# Designing a nanobody against an anti-sigma factor antagonist

The target is an anti-sigma factor antagonist from Chloroflexota.

Target sequence: MNITSHEQDDVMIVTLDGRVDSEGAIDLDLALQTALLEGHYKLILDMANVRYLNSAGLRTLADVLTQSRDHDGDLKLVSLNPKVERVFQIIGFDKFFNIYSDLDSAISAFS

Starting nanobody, numbered sequentially along the chain: QVQLQESGGGLVQAGGSLRLSCAASGNTSLTYFMGWYRQAPGKEREFVAAIDRSGHTGYADSVKGRFTISRDNAKNTVYLQMNSLKPEDTAVYYCASFIPEYWGQGTQVTVSS

Modelled complex:
Amino acid sequence: MNITSHEQDDVMIVTLDGRVDSEGAIDLDLALQTALLEGHYKLILDMANVRYLNSAGLRTLADVLTQSRDHDGDLKLVSLNPKVERVFQIIGFDKFFNIYSDLDSAISAFS
Amino acid sequence: QVQLQESGGGLVQAGGSLRLSCAASGNTSLTYFMGWYRQAPGKEREFVAAIDRSGHTGYADSVKGRFTISRDNAKNTVYLQMNSLKPEDTAVYYCASFIPEYWGQGTQVTVSS
């Protein structure tokens, strides 16, 4: 799975391309935990090119959300595909995370 | 392995209150994300509320402002304080963990008019 990031003002935007399977979940966790260690607590995860998200990936998202909010930040999610969105609705993540249809909306929500 | 055990259900008049408890046992390090879910007769199970290990919460729109989820990590217990109960809140309430997935047996809440 390819993970890229860039900073816009005080917000770090992390873009995912691929599958969050067993190996992808390790890559995702490392990338987000590193961002937290470097003091980036306003995070946007662009998931437009994510077609699969396993339980390890869900755990990483929940853990990173907790840590970012503990530092008055947030983990905002962008462009969930319908299968991922359905899983979120079933477990209640859609009421727990802030989720946006496009990147500009997520950036604006940190303003 | 985690086991979840609900308690506190019962019969209550509309406008009343109940407090549900969910005690976790076994490998409680696996109870990172805990939630309450409910299923009324003839309906699908629906999300009610969730809480993470640090106390951050999320609520279904239908219960927001009336229900409060909380946890006591020392007791490995999650609570659902249900105020201003309505007949529409009548359901079996389940405690669950979804990462990984474990379910309790459920506790009946009946709200009479």
């Amino acid at each position: 799975m390819n993970i890229t990031s860039h900073e816009q003002d005080d917000v770090m935007i992390v873009t995912l391309d691929g599958r969050v399977d067993s190996e992808g979940a390790i890559d995702l966790d490392l990338a987000l935990q590193t961002a937290l260690l470097e003091g980036h607590y306003k995070l946007i995860l662009d998931m437009a090119n994510v077609r699969y998200l396993n339980s390890a990936g869900l755990r990483t998202l929940a853990d990173v959300l907790t840590q970012s909010r503990d530092h008055d930040g947030d983990l905002k999610l962008v462009s969930l595909n319908p299968k991922v969105e359905r899983v979120f609705q079933i477990i209640g993540f859609d009421k727990f995370f802030n989720i946006y249809s496009d990147l500009d909306s997520a950036i604006s929500a940190f303003s | 392995q985690v086991q979840l055990q609900e308690s506190g259900g019962g019969l209550v008049q509309a406008g009343g209150s109940l407090r549900l408890s969910c005690a976790a046992s076994g490998n409680t390090s696996l109870t990172y994300f805990m939630g309450w879910y409910r299923q009324a007769p003839g309906k699908e199970r629906e999300f009610v509320a969730a809480i993470d290990r640090s106390g951050h919460t999320g609520y279904a729109d239908s219960v927001k402002g009336r229900f409060t989820i909380s946890r006591d990590n020392a007791k490995n217990t999650v609570y659902l304080q249900m105020n201003s109960l309505k007949p529409e809140d009548t359901a079996v309430y389940y405690c669950a963990s979804f990462i990984p997935e474990y379910w309790g047996q459920g506790t009946q809440v009946t709200v009479s008019s």

All structures and outcomes here are computed, with each effect judged by comparing predicted interfaces rather than by measurement.

## Trial 1: Phe33Leu and His56Arg

Q: Are Phe33Leu and His56Arg together predicted to harm or help the complex?

A: They are predicted to harm it greatly. In the starting nanobody, Phe33 in CDR1 rests against the target's Phe93 and Phe96, while His56 in CDR2 lies against the target's Arg69 and Phe96. The variant cannot be placed reliably on the target. Leucine gives up an aromatic ring, and arginine brings positive charge near Arg69, so either could be responsible. The starting design remains the parent sequence, the best so far and the basis for the next trial.

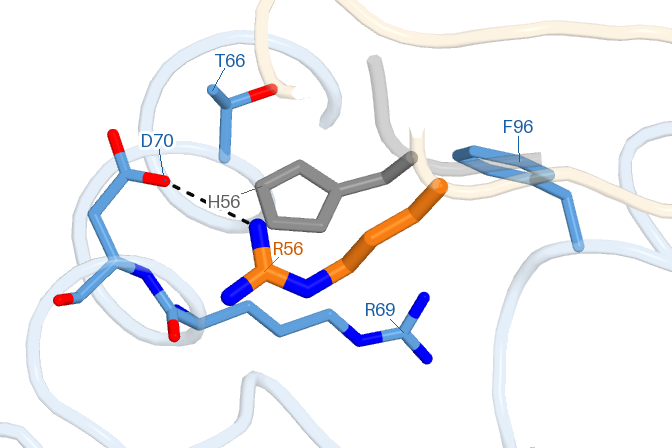
His56Arg beside target Thr66, Arg69, Asp70 and Phe96, with the old side chain gray, the new one orange and the target's residues blue. Only one of the repeated predictions is pictured each time, with dashes for its possible hydrogen bonds; some don't hold up in repeat predictions, and the text doesn't count them.

## Trial 2: Phe33Leu and Ser54Thr

Q: Do Phe33Leu and Ser54Thr leave predicted binding better or worse than in the parent sequence?

A: Much worse. Ser54 in CDR2 forms a hydrogen bond with the target's Asp70, and threonine keeps the hydroxyl while adding a methyl group. Even with this mild partner for Leu33, no dependable binding arrangement emerges. Suspicion falls on losing the Phe33 ring, though neither change is tested alone. Both are dropped.

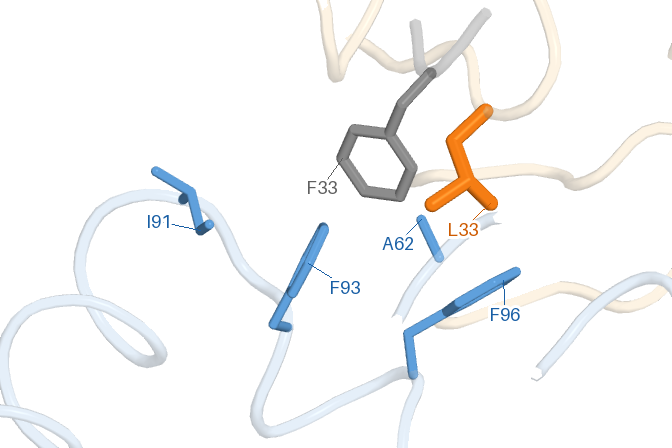
Phe33Leu with target Ala62, Ile91, Phe93 and Phe96.

## Trial 3: Tyr32Asn and Glu101Gly

Q: What effect do Tyr32Asn and Glu101Gly have on predicted affinity?

A: Predicted affinity increases. Tyr32 in CDR1 lies against the target's helical Ala62 and Asp63, hydrogen bonding to their backbone and to Thr66. The smaller Asn32 only grazes these residues. In CDR3, neither Glu101 nor Gly101 keeps a lasting contact with the target.

The contacts do not explain the gain. Shedding bulk at position 32 may help, as may removing charge or adding flexibility at 101. Both changes enter the parent sequence.

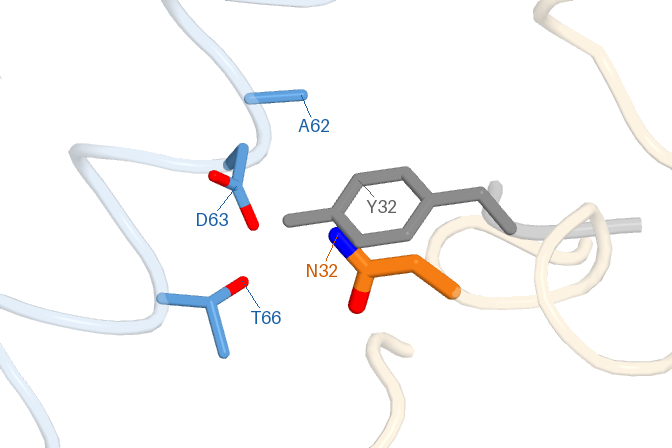
Tyr32Asn with target Ala62, Asp63 and Thr66.

## Trial 4: Ile99Val

Q: Does predicted binding rise after Ile99Val?

A: No, it stays about flat. Ile99 in CDR3 sits against the target's Leu58 and Arg59. Valine, one carbon shorter, keeps the Arg59 contact but loses Leu58. Both side chains are branched and hydrophobic, which may be enough here. The parent sequence keeps Ile99.

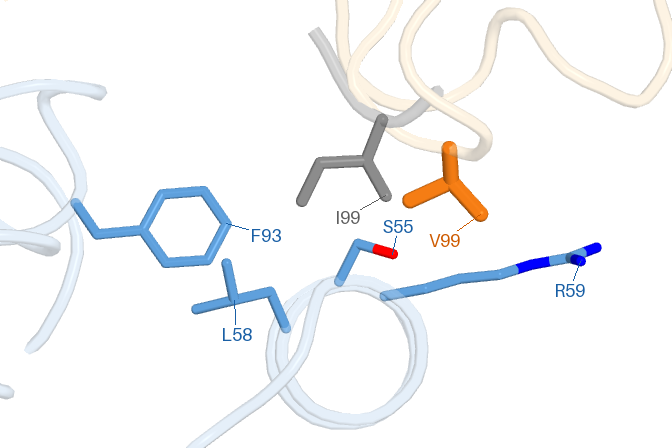
Ile99Val with target Ser55, Leu58, Arg59 and Phe93.

## Trial 5: Phe33Leu and Asp52Glu

Q: Is combining Phe33Leu with Asp52Glu expected to be harmful or helpful?

A: Very harmful, in the prediction. Asp52 in CDR2 hydrogen bonds to the target's Thr66 and nestles against both Thr66 and Phe96. Glutamate keeps the charge but reaches farther, which could spoil that fit, while Leu33 again removes the ring beside the target's phenylalanines. The modelled complex is too uncertain to show new contacts, and neither change is kept.

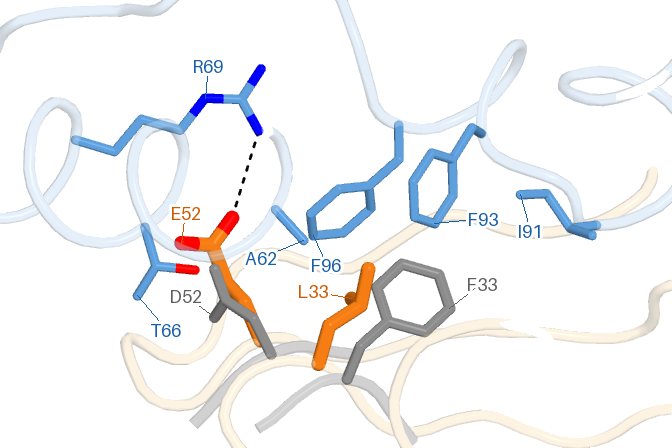
Asp52Glu and Phe33Leu with target Ala62, Thr66, Arg69, Ile91, Phe93 and Phe96.

## Trial 6: Phe33Arg and Ala50Tyr

Q: With Phe33Arg and Ala50Tyr, is the nanobody predicted to bind better or worse than the parent sequence?

A: Far worse. Arginine puts a charge where Phe33 meets the target's hydrophobic Phe93 and Phe96. Ala50 in CDR2 just brushes Phe96, and a tyrosine there needs much more room. The variant finds no convincing position on the target, perhaps because of buried charge, crowding or both. The parent sequence stands.

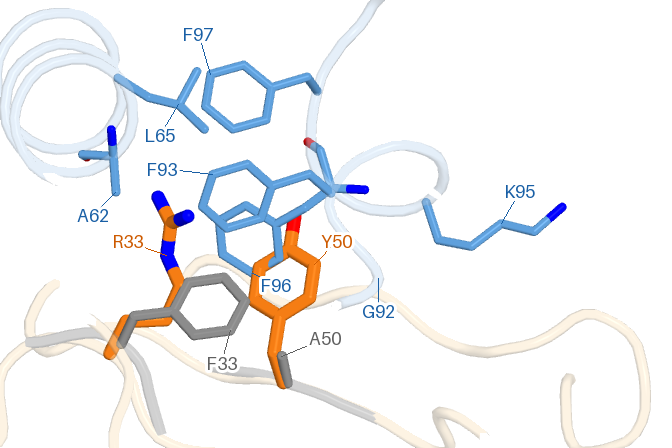
Phe33Arg and Ala50Tyr, laid onto the earlier design's pose, near target Ala62, Leu65, Phe93, Lys95 and Phe96.

## Trial 7: Thr57Leu and Gly58Trp

Q: How do Thr57Leu and Gly58Trp affect computed affinity?

A: Computed affinity decreases. In the parent sequence, these CDR2 residues only skim the target's Lys95 and Phe96. Leu57 makes no consistent contact, whereas Trp58 leans on Phe96 and hydrogen bonds to its backbone.

The nanobody also shifts. Its Asn32 gains a hydrogen bond to the target's Thr66, and its Phe33 leaves Phe93 for Ala62 and Leu65. Its framework Tyr37 loses both its packing against the target's Ile91 and its hydrogen bond to that residue's backbone. The new contacts apparently fail to repay those lost, and the pair is discarded.

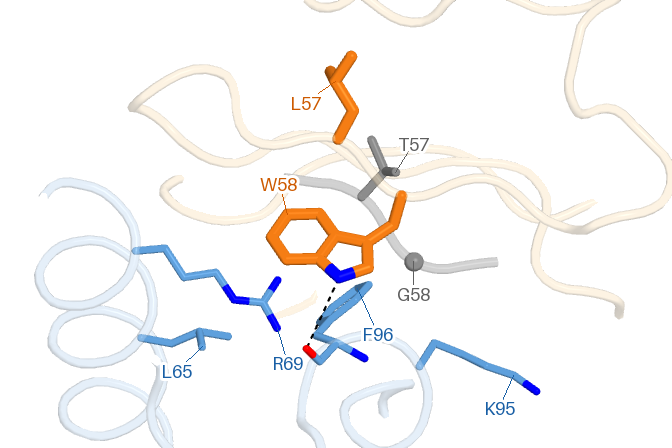
Gly58Trp and Thr57Leu with target Leu65, Arg69, Lys95 and Phe96.

## Trial 8: Pro100Leu

Q: Is binding predicted to rise after Pro100Leu?

A: Yes, it rises. Pro100 in CDR3 has no persistent contact with the target, and Leu100 makes only a glancing one with the target's Arg59. So light a touch explains little. Replacing proline also frees the backbone, which might let the loop settle more comfortably. Leu100 joins Asn32 and Gly101 in the parent sequence.

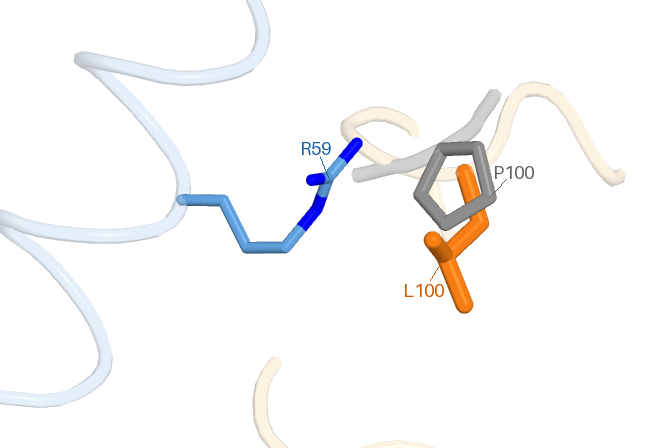
Pro100Leu with target Arg59.

## Trial 9: Asn32Tyr

Q: Does Asn32Tyr, which restores the starting residue, harm or help the modelled complex?

A: It harms it severely. In the current parent sequence, Asn32 hydrogen bonds to the target's Asp63 and Thr66. Tyr32 also bonds to both, reaches the Asp63 backbone, and presses against Ala62, Asp63 and Thr66.

A richer set of contacts therefore need not mean a better design, and the contacts leave this loss unexplained. Because the change is made alone, it does show that asparagine is preferred to tyrosine in this background. Asn32 stays.

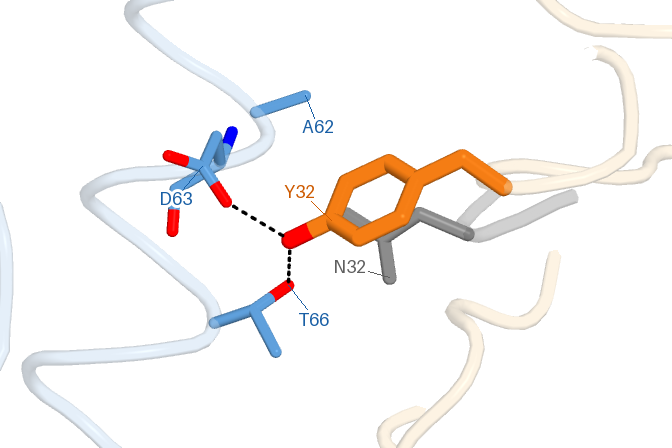
Asn32Tyr with target Ala62, Asp63 and Thr66.

## Trial 10: Asp52Val

Q: Does Asp52Val leave predicted binding better or worse than in the parent sequence?

A: Much worse. Valine still touches the target's Phe96, but its side chain cannot form a hydrogen bond, and contact with Thr66 disappears. Nearby, the nanobody's Arg53 also loses Thr66, and its Ser54 loses the hydrogen bond to Asp70. This suggests that Asp52 helps hold a whole stretch of CDR2 against the target's helix. It is retained.

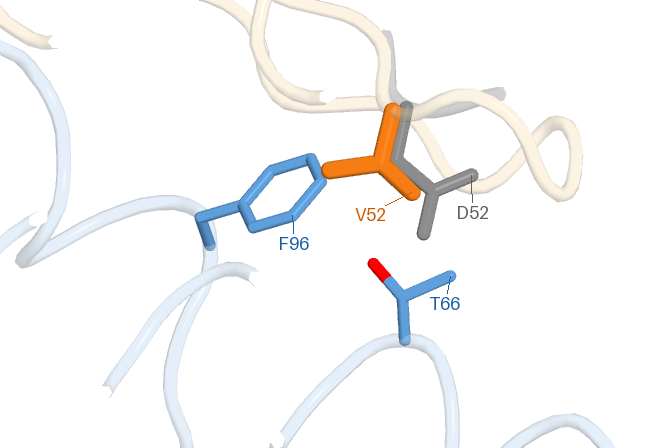
Asp52Val with target Thr66 and Phe96.

## Trial 11: Asn32Thr and Leu100Val

Q: What do Asn32Thr and Leu100Val do to expected affinity?

A: Expected affinity drops sharply. Thr32 loses the hydrogen bonds that asparagine makes to the target's Asp63 and Thr66, and has no stable contact in their place. Val100 grazes Arg59 much as leucine does, while the nanobody's Ile99 trades the target's Phe93 for Ala62. Threonine may be too short to reach its partners, but the altered CDR3 packing could also matter. Neither change is carried forward.

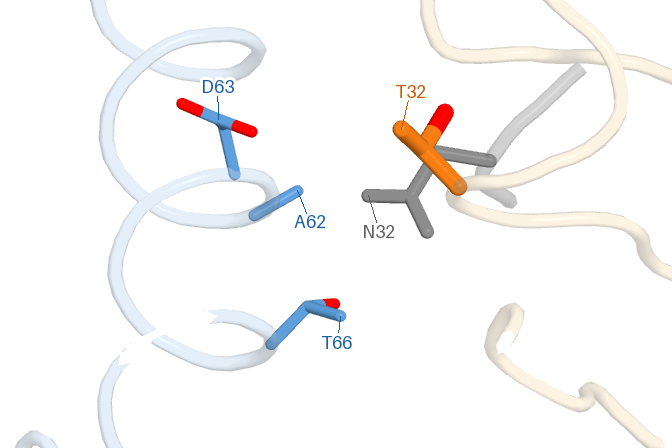
Asn32Thr with target Ala62, Asp63 and Thr66.

## Trial 12: Thr57Ile and Gly58Ser

Q: Does computed binding rise after Thr57Ile and Gly58Ser?

A: No, it falls steeply. The nanobody's Thr57 lightly touches the target's Phe96, and its Gly58 brushes Lys95 and Phe96. The variant has no trustworthy docked structure, a loss these faint contacts do not account for. Both this trial and trial 7 put a hydrophobic residue at 57 and a side chain at 58, so either may disturb the local fit. The parent sequence is unchanged.

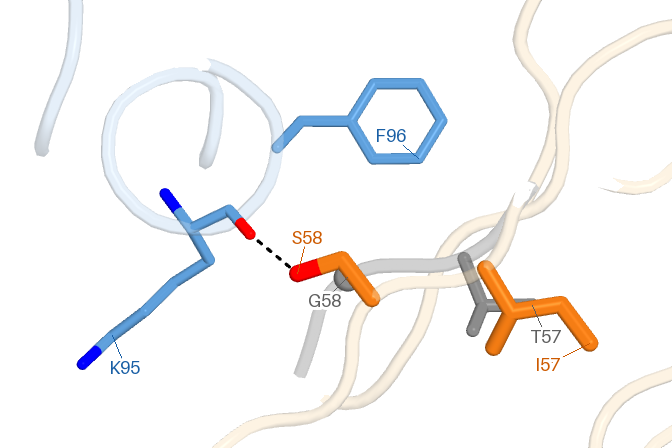
Gly58Ser and Thr57Ile with target Lys95 and Phe96.

## Trial 13: His56Glu and Tyr59Ser

Q: Are His56Glu and Tyr59Ser predicted to be harmful or helpful to the complex?

A: Strongly harmful. The nanobody's His56 lies against the target's Arg69 and Phe96, while Tyr59 in CDR2 just reaches Lys95. Glutamate could in principle pair with Arg69, but the target's Asp70 is also nearby, and no reliable complex is predicted. Each change removes a ring that may support the interface or the loop itself. Both are set aside.

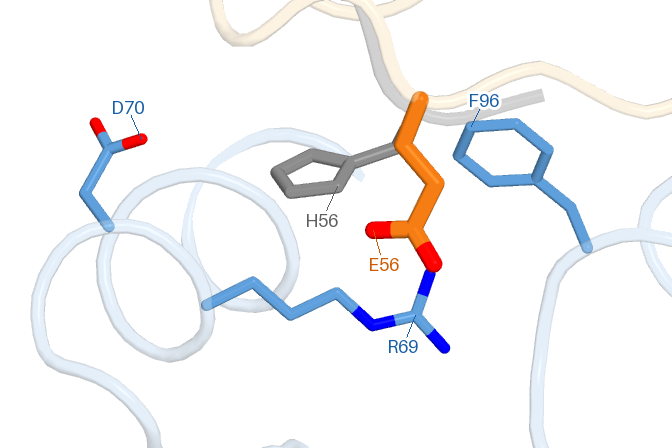
His56Glu with target Arg69, Asp70 and Phe96.

## Trial 14: Asp52Gly

Q: Is the nanobody expected to bind better or worse than the parent sequence with Asp52Gly?

A: Far worse. Glycine removes the side chain that bonds to the target's Thr66 and touches Phe96, and the nanobody's placement becomes uncertain. With valine also costly on its own, the likely need is a short polar side chain that accepts a hydrogen bond. Asp52 stays.

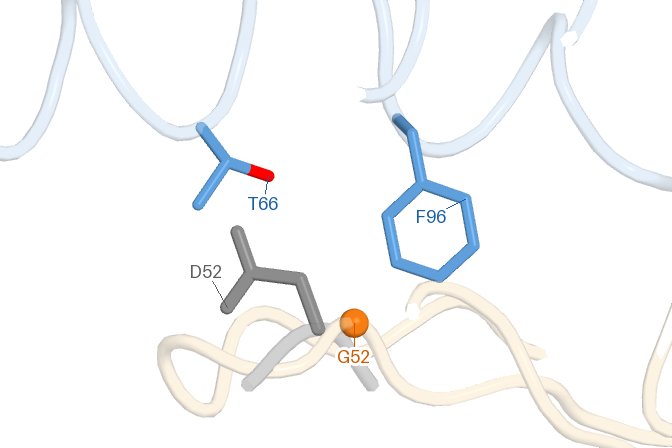
Asp52Gly with target Thr66 and Phe96.

## Trial 15: His56Val and Thr57Trp

Q: How does predicted affinity respond to His56Val and Thr57Trp?

A: It decreases greatly. Valine replaces the flat ring that meets the target's Arg69 and Phe96, and tryptophan adds bulk where Thr57 only skims Phe96. No credible binding arrangement results. Every replacement of the nanobody's His56 so far fares badly, but each has a partner change that could be the cause. The pair is not kept.

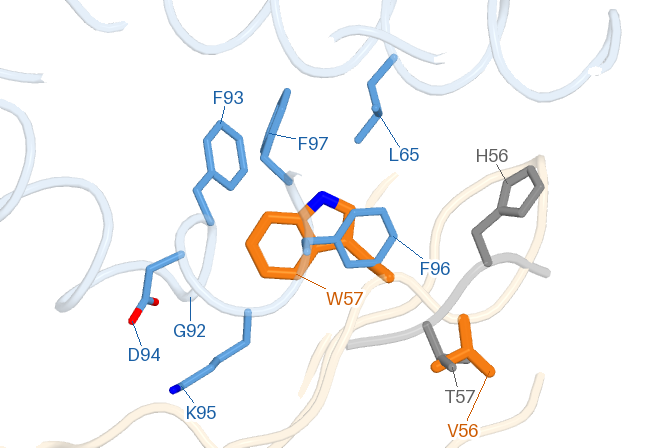
Thr57Trp and His56Val, laid onto the earlier design's pose, near target Leu65, Phe93, Asp94, Lys95 and Phe96.

## Trial 16: Phe98Tyr and Ile99Val

Q: Does predicted binding rise after Phe98Tyr and Ile99Val?

A: Yes, it rises. Phe98 in CDR3 rests on the target's Ile91. Tyr98 instead lies against the target's Arg59 and hydrogen bonds to it through its own backbone, not its new hydroxyl. Val99 keeps the contacts that Ile99 makes in this parent sequence, with Leu58, Arg59 and Phe93.

Ile99Val alone is about neutral in trial 4, which hints that Tyr98 contributes. That parent sequence still has Pro100, however, so the credit remains with the pair. Both changes are kept.

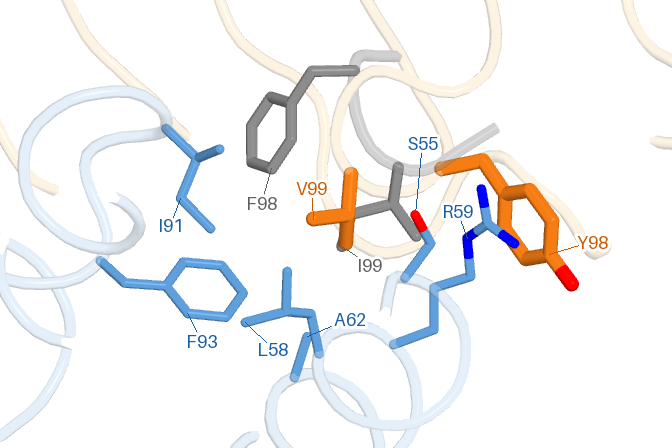
Ile99Val and Phe98Tyr with target Leu58, Arg59, Ala62, Ile91 and Phe93.

## The final design

The best design overall carries Tyr32Asn, Phe98Tyr, Ile99Val, Pro100Leu and Glu101Gly. It is predicted to bind far better than the start, with a confidently modelled interface in which Leu100 now rests against the target's Ile91.

Final sequence: QVQLQESGGGLVQAGGSLRLSCAASGNTSLTNFMGWYRQAPGKEREFVAAIDRSGHTGYADSVKGRFTISRDNAKNTVYLQMNSLKPEDTAVYYCASYVLGYWGQGTQVTVSS

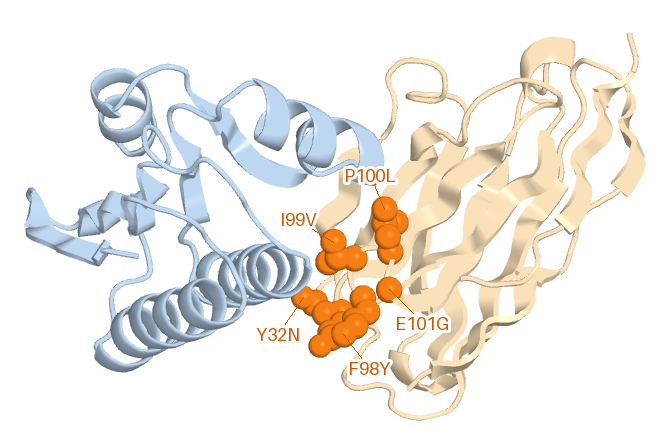
The whole final complex, with the target pale blue, the nanobody pale orange and side chains that differ from the start as orange spheres.

## What this target wants from a binder

The predictions favor hydrophobic cover for the target's Ile91, Phe93 and Phe96. The nanobody's aromatic Phe33 meets both phenylalanines, and its small Ala50 fits against Phe96. Its framework contributes too: Tyr37 holds Ile91, Phe47 spans Ile91, Gly92 and Lys95, and Asp61 forms a salt bridge with Lys95. These framework residues are never varied, so their role is inferred from the structure.

Along the target's helix from Asp63 to Asp70, the predictions favor compact hydrogen-bonding side chains. The nanobody's Asn32 bonds to Asp63 and Thr66, Asp52 to Thr66, and Ser54 to Asp70, while Arg53 and His56 lie against Thr66 and Arg69 respectively. Single changes give the firmest support to Asn32 and Asp52.

In CDR3, the favored combination is Tyr98 against the target's Arg59, a branched hydrophobic residue at 99 against Leu58, Arg59 and Phe93, and leucine rather than proline at 100. Gly101 is carried along without evidence of a benefit of its own.

The predictions argue against tyrosine at nanobody position 32 and valine or glycine at 52. On the evidence of paired changes only, they also discourage replacing Phe33 or His56 and adding bulk at 50, 57 or 58. They favor preserving the overall fit, since extra contacts at one spot can accompany weaker predicted binding.